Biochemist: The target is the DUF1311 domain-containing protein from Aristophania vespae: MSKLMKTMLGAIALTYCVSAHAKPFTNQDAVAEAKKYKFVCGEDDKLKCRADRKQFIKEYQNAYAGDFFAQKNVAKTIWKHRDGQDLNSQIGACAWETIVVRTDTIYKNGIEIYDQKDMCSHLSGDDKPPQSYAPADVVEKKIEEIKKNIQARTVHLVNVEEMDFDVKRDHEESHAGVGWSDKY

The starting minibinder is: STPAEEREAEEILDDIDYALIVLQDPRDDSPESRRQAAAELDDALRRLREFIERNGPGPLLSQ

Computed backbone of the complex, before any changes:
């Protein structure tokens, strides 16, 4: 077998090994992950909080489809409705907003970095002692997991339509300057 | 109805809603995702029927 054929077969085998262990990441996989985030619903806002959760489930699918605004909306919604003691919600919000910050897009307006610092600094606890936050490697592991699943998505659709959903409206307030901040 | 029954009723109804969100999403053309969501819907509907047999419809009506 020639050196060229052995080299080509080696490259093909390595590609097949990676592909053979990769499974598609579906809308239902995104929904299953989204369901793990607890929402704290106040008694006065129970119906609105439930509506926000349904919209969040919908947006979470779009975030995995690569929609930049859905990714921002997901991070802010996890943060808004978090149980203050739920470390998983803090890690999730920080991870999604970090992906947003690292995305090269003209739609960023600088608010994303402020939100990232807020969400990620709370991983050090409310009192900010060193032992009350998840290590940075836990967040980076979550980010790499999300990126892997975005790449494994069979459908990559961009959902940029602005709609008057309760969850989307809350996140539209958080980046209300998207158009006006393109001059930063 | 009891708080536990009401929480179970809420979870069943939510699981129905979440499966329908996947099945009704025009952006998802994955047959595997549709099969998974259909299976989740079938399971939630079975849980709904069993819930009504155990507890009656009262806890669902308070949702």
């Amino acid at each position: 077998m020639s050196k060229l054929m052995k080299t080509m077969l080696g490259a093909i085998a390595l590609t097949y090994c990676v592909s053979a262990h990769a499974k598609p990441f579906t809308n239902q996989d995104a929904v299953a992950e989204a369901k793990k985030y607890k929402f704290v619903c106040g008694e006065d806002d129970k119906l609105k909080c439930r509506a926000d959760r349904k919209q969040f489930i919908k947006e979470y699918q779009n975030a995995y489809a690569g929609d930049f605004f859905a990714q921002k909306n997901v991070a802010k919604t996890i943060w808004k409705h978090r149980d203050g003691q739920d470390l998983n919600s803090q890690i999730g919000a920080c991870a999604w907003e970090t992906i947003v910050v690292r995305t090269d897009t003209i739609y960023k307006n600088g608010i994303e970095i402020y939100d990232q610092k807020d969400m990620c600094s709370h991983l050090s606890g409310d009192d900010k002692p060193p032992q009350s936050y998840a290590p940075a490697d836990v967040v980076e592991k979550k980010i790499e997991e999300i990126k892997k699943n975005i790449q494994a998505r069979t459908v990559h659709l961009v959902n940029v339509e602005e709609m008057d959903f309760d969850v989307k409206r809350d996140h539209e307030e958080s980046h209300a300057g998207v158009g006006w901040s393109d001059k930063y | 109805s009891t708080p536990a029954e009401e929480r179970e009723a809420e979870e069943i109804l939510d699981d129905i809603d979440y499966a329908l969100i996947v099945l009704q999403d025009p952006r998802d053309d994955s047959p595997e995702s549709r099969r998974q969501a259909a299976a989740e819907l079938d399971d939630a509907l079975r849980r709904l029927r069993e819930f009504i047999e155990r507890n009656g419809p009262g806890p669902l009506l308070s949702q």

Structural biologist: Every structure and binding outcome here is a computed prediction, with nothing measured experimentally.

Biochemist: In the first round, what do E10D and E40D do to the binder's affinity?

Structural biologist: They are predicted to lower it. Glu10, in the binder's first helix, forms a salt bridge with target Arg50, while Glu40, in the second, grazes target Gln28. The variant cannot be placed reliably. Aspartate keeps the charge but may lack the reach, though neither mutation is tested alone.

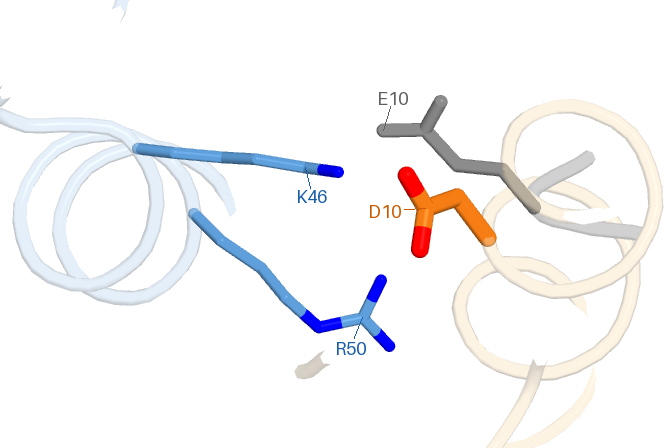
E10D beside target Lys46 and Arg50, with the old side chain gray, the new one orange and target residues blue. Dashes in these pictures mark polar contacts in a single prediction; the text counts only contacts that most of the models share.

Biochemist: Does a variant with Y18R, V22I, E40D and Q63K gain or lose affinity against the incumbent?

Structural biologist: It loses a great deal of predicted affinity, and its placement is uncertain. In the first helix, Tyr18 lies against target Lys35, Arg53 and Ile57, and Val22 against target Asn27 and Val31. Positions 40 and 63 are marginal. Arginine at 18 could be repelled by its basic neighbors, but the mutations cannot be separated.

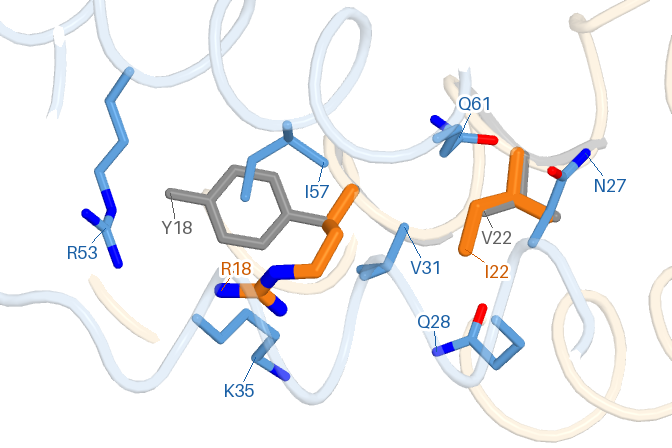
Y18R and V22I laid onto the earlier pose, near target Asn27, Val31, Lys35, Arg53 and Ile57.

Biochemist: How does the variant with I21T, S30R and E40D bind?

Structural biologist: About as well as the incumbent in the model, though in a shifted pose. Thr21 gives up most of isoleucine's contact with target Lys54, Ile57 and Lys58, and Asp40 disengages. Arg30, in the binder's loop, hydrogen-bonds to target His156. Binder Asp14 gains a salt bridge to target Arg53 as Glu10 loses its own. These trades may cancel, and the starting design stays.

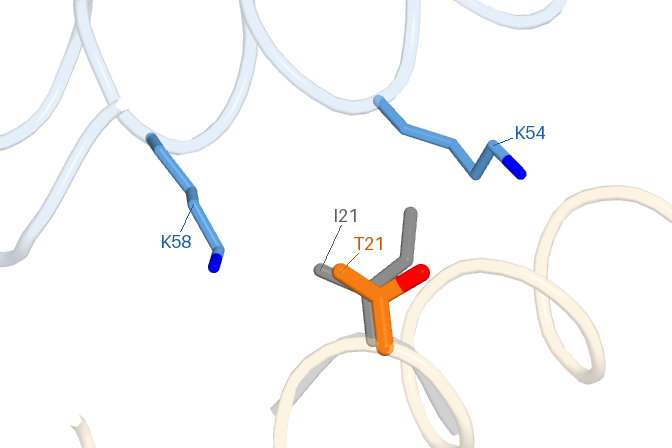
I21T near target Lys54 and Lys58, with the old binder laid onto the new pose.

Biochemist: Is binding diminished by Y18F?

Structural biologist: No, predicted binding is essentially unchanged. Phenylalanine keeps the ring's contacts with target Lys35, Arg53 and Ile57 but loses the hydrogen bond to Arg53, which pairs with binder Asp14 instead. The tyrosine hydroxyl seems dispensable, but the mutation is not kept.

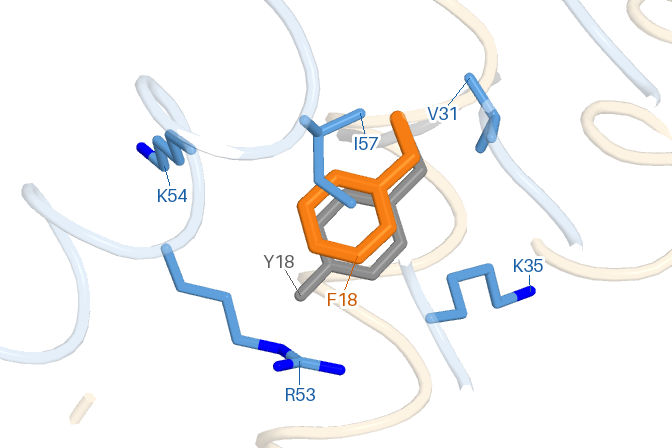
Y18F among target Lys35, Arg53 and Ile57.

Biochemist: What do D17K and D29V do to affinity?

Structural biologist: They lower it sharply in the prediction, leaving no dependable pose. Asp17, in the first helix, forms a salt bridge with target Lys54, so lysine there would plausibly turn attraction into repulsion. Loop residue Asp29 only brushes target Val155, but its replacement may contribute too.

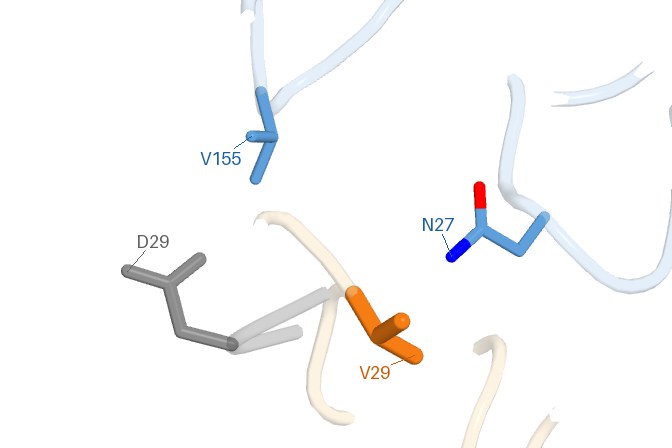
D29V laid onto the earlier pose, near target Asn27 and Val155.

Biochemist: Is affinity gained or lost with V22M, D25S and R27K?

Structural biologist: Much is lost, according to the model, which cannot settle on a placement. Methionine is longer than the valine resting against target Asn27 and Val31. In the binder's loop, Asp25 makes only light contact, but Arg27 hydrogen-bonds to target Asn62 and leans on target Leu157. Lysine keeps the charge, yet may not reproduce that geometry.

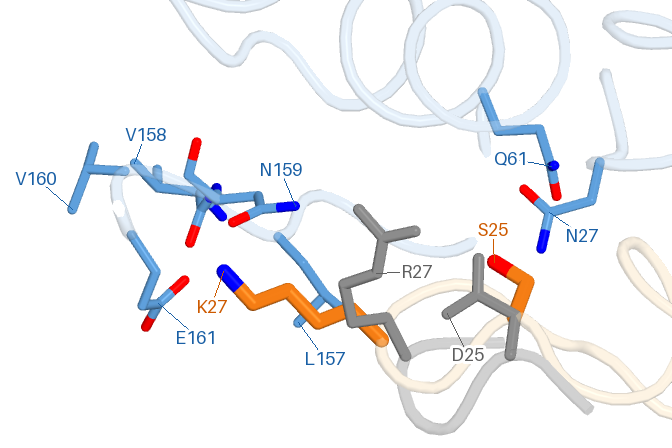
R27K and D25S laid onto the earlier pose, near target Asn27, Gln61 and Leu157.

Biochemist: How does the variant carrying R27D, D28S and E40K compare with the incumbent?

Structural biologist: It is expected to bind far more weakly, with no trustworthy pose. It replaces both Arg27 and its loop neighbor Asp28, which hydrogen-bonds to target Asn27, and reverses the charge near target Gln28. Disrupting the loop's hydrogen bonds is one plausible explanation.

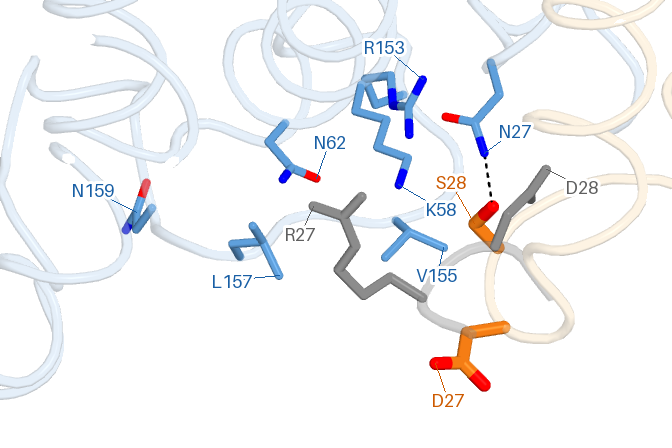
R27D and D28S near target Asn27, Asn62 and Leu157.

Biochemist: Does S30N diminish binding?

Structural biologist: No, it enhances predicted binding, and this variant becomes the incumbent. Asparagine skims target Thr26 and Thr154 just as serine does, and binder Val22 actually loses contact with target Val31. The gain belongs to this mutation, but the contacts do not explain it.

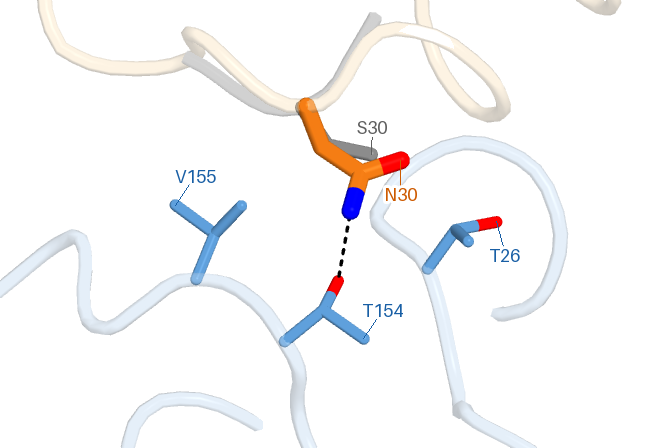
S30N beside target Thr26, Thr154 and Val155.

Biochemist: What effect do D17E and A37V have on affinity?

Structural biologist: They greatly lower predicted affinity, and the pose becomes unreliable. In this incumbent, Asp17 only grazes target Lys54, as Ala37 in the second helix does target Gln28. Both replacements add bulk and might crowd the interface. Keeping the negative charge at 17 is not enough to protect this pair.

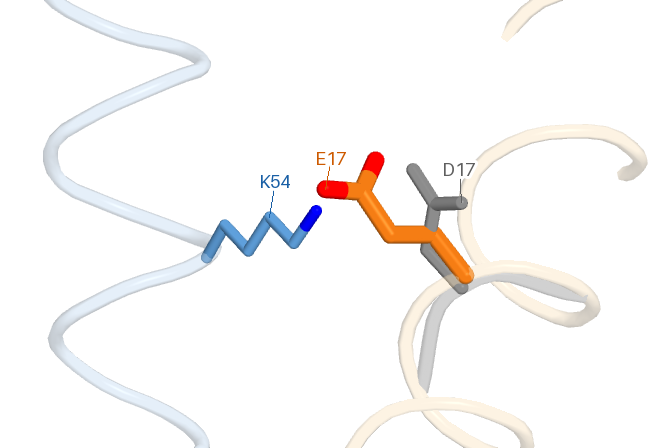
D17E laid onto the earlier pose, beside target Lys54.

Biochemist: Does the combination of E6D, Y18S, G58E and S62Q gain or lose affinity?

Structural biologist: It gains predicted affinity, and all four are carried forward. Ser18 keeps contact with target Lys35 but leaves Arg53 and Ile57. Binder Asp14 switches its salt bridge from target Arg50 to Arg53, and binder Leu13 settles against Arg50. Positions 6 and 58 stay off the interface, while Gln62, in the third helix, brushes target Lys46. Removing the ring may let the first helix sit better, though no mutation is isolated.

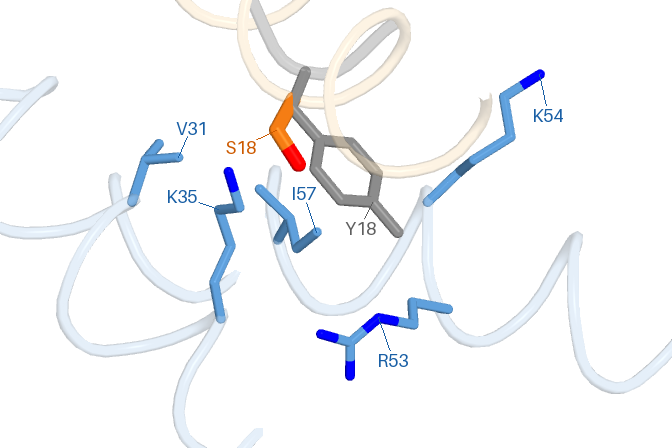
Y18S near target Lys35, Arg53 and Ile57.

Biochemist: How does the binder fare with L13W, R27N, N30Q and A37I?

Structural biologist: It binds more weakly than the incumbent in the model. Trp13 and Gln30 preserve contact with target Arg50 and Thr26, and Ile37 presses more fully on target Gln28. But Asn27 in the binder lacks arginine's hydrogen bond to target Asn62, and binder Asp28 and Ser33 lose theirs to target Asn27 and the Gln28 backbone. Added bulk apparently does not make up for these losses.

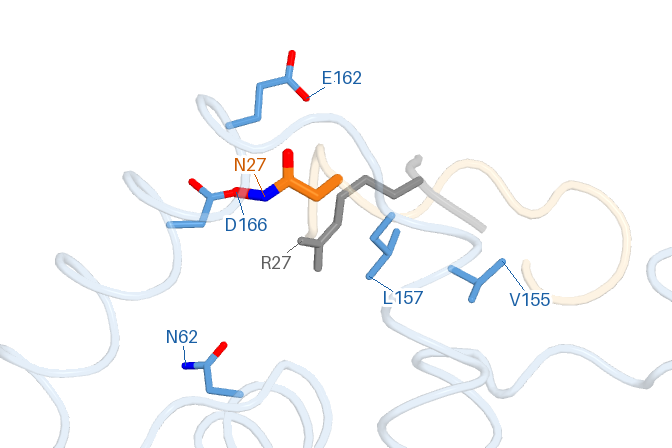
R27N near target Asn62, Val155 and Leu157.

Biochemist: Is binding diminished by S18F together with N30S?

Structural biologist: Yes, predicted binding is greatly diminished. Phe18 reaches target Val31, Lys35, Arg53 and Ile57, yet binder Leu13 and Asp14 lose their close fit against target Arg50 and Arg53. Ser30 also loosens the hold on target Thr26. Phenylalanine is harmless as a substitute for tyrosine, so the drop may reflect undoing earlier gains, by restoring a ring at 18 and serine at 30.

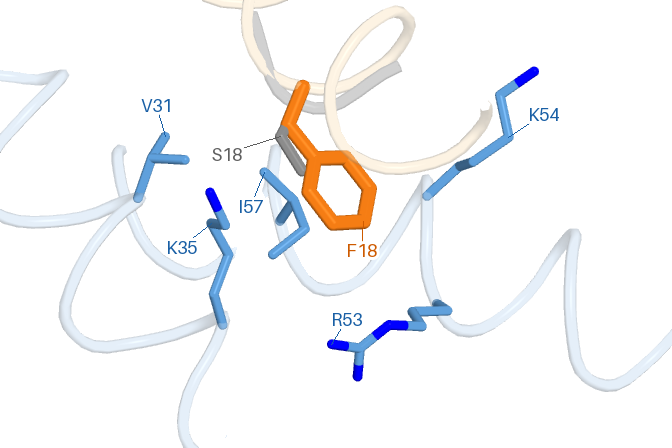
S18F among target Val31, Lys35, Arg53 and Ile57.

Biochemist: What do E10F and Q24E do to affinity?

Structural biologist: They raise it in the prediction, and both join the incumbent. Glu10 has by now lost steady contact with the target, whereas Phe10 lies against target Arg50 and Arg53. Aromatic rings pair well with arginine side chains, so this is the likelier contributor, although it is not isolated. Position 24, also in the first helix, stays unengaged, and binder Asp28 loses its hydrogen bond to target Asn27.

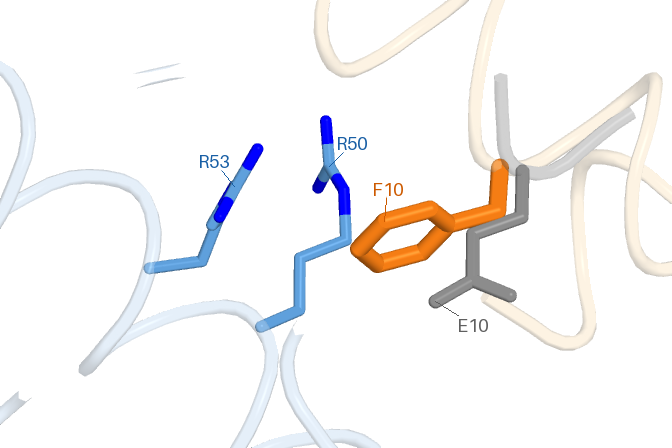
E10F beside target Arg50 and Arg53.

Biochemist: With D25E, E40N and D42E, is affinity gained or lost?

Structural biologist: Predicted affinity is gained, making this the incumbent. Positions 25 and 40 actually give up hydrogen bonds to target Asn27 and Gln28, and 42 remains off the interface. The benefit seems indirect: binder Asp14 gains a salt bridge and Ser18 a hydrogen bond to target Lys35, while Asp28 recovers its bond to target Asn27.

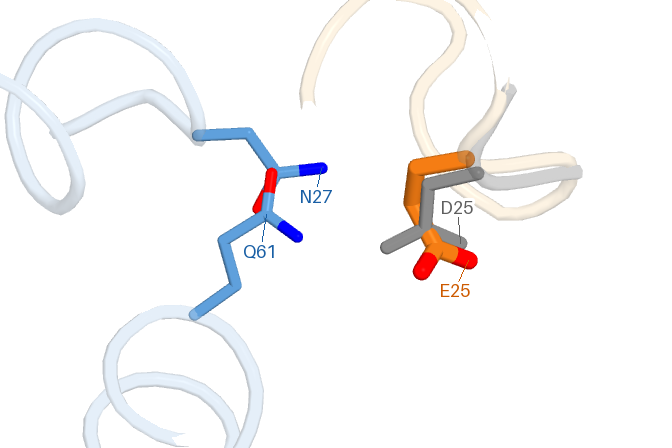
D25E near target Asn27 and Gln61.

Biochemist: How does the variant with V22L and R27Y bind?

Structural biologist: More weakly than the incumbent, as modelled. Leu22 meets target Asn27, Gln28 and Val31 just as valine does. Tyr27 rests on target Val155 instead of bonding to target Asn62, and binder Asp28, Asn30 and Ser33 lose contacts with target Asn27 and Thr26. That suggests a loosened loop, though leucine may share responsibility.

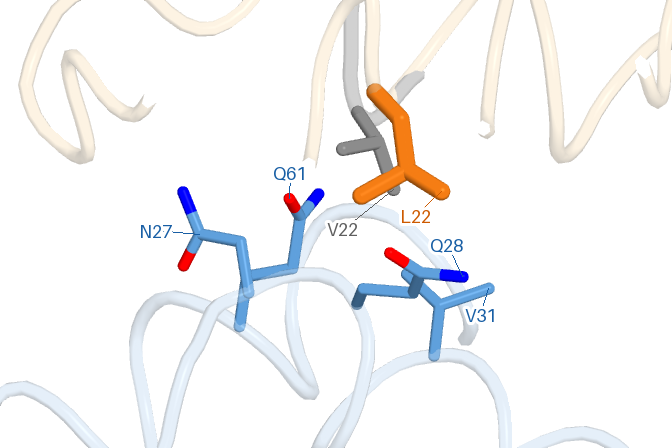
V22L beside target Asn27, Gln28 and Val31.

Biochemist: Which design is best overall?

Structural biologist: The one from round fourteen, with a confidently modelled interface and far better predicted binding than the start. It carries E6D, E10F, Y18S, Q24E, D25E, S30N, E40N, D42E, G58E and S62Q: STPAEDREAFEILDDIDSALIVLEEPRDDNPESRRQAAANLEDALRRLREFIERNGPEPLLQQ

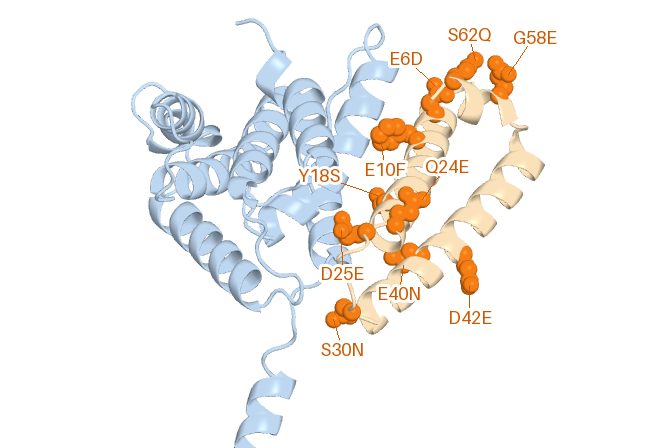
The final complex, with the target pale blue, the binder pale orange and side chains that differ from the start as orange spheres.

Biochemist: So what does this target want from a binder?

Structural biologist: The predictions favor a first helix that meets the target's basic face with both acidic and nonpolar side chains. Binder Asp14, Asp15 and Asp17 supply salt bridges to target Lys35, Arg53 and Arg50, while Phe10 and Leu13 cover Arg50. A small polar residue at 18 suits target Lys35. Hydrophobic Ile21 fits target Ile57 and Lys58, and Val22 fits around target Val31.

In the loop and second helix, they favor polar contacts: binder Arg27 with target Asn62, Asp28 with target Asn27, Asn30 and Ser33 with target Thr26, and Ser33 and Gln36 with target Gln28.

They disfavor variants that put positive charge at 17 or 18, restore a ring at 18, enlarge 22 or 37, or replace Arg27. Those warnings all come from combined mutations, so they are less certain for any single position.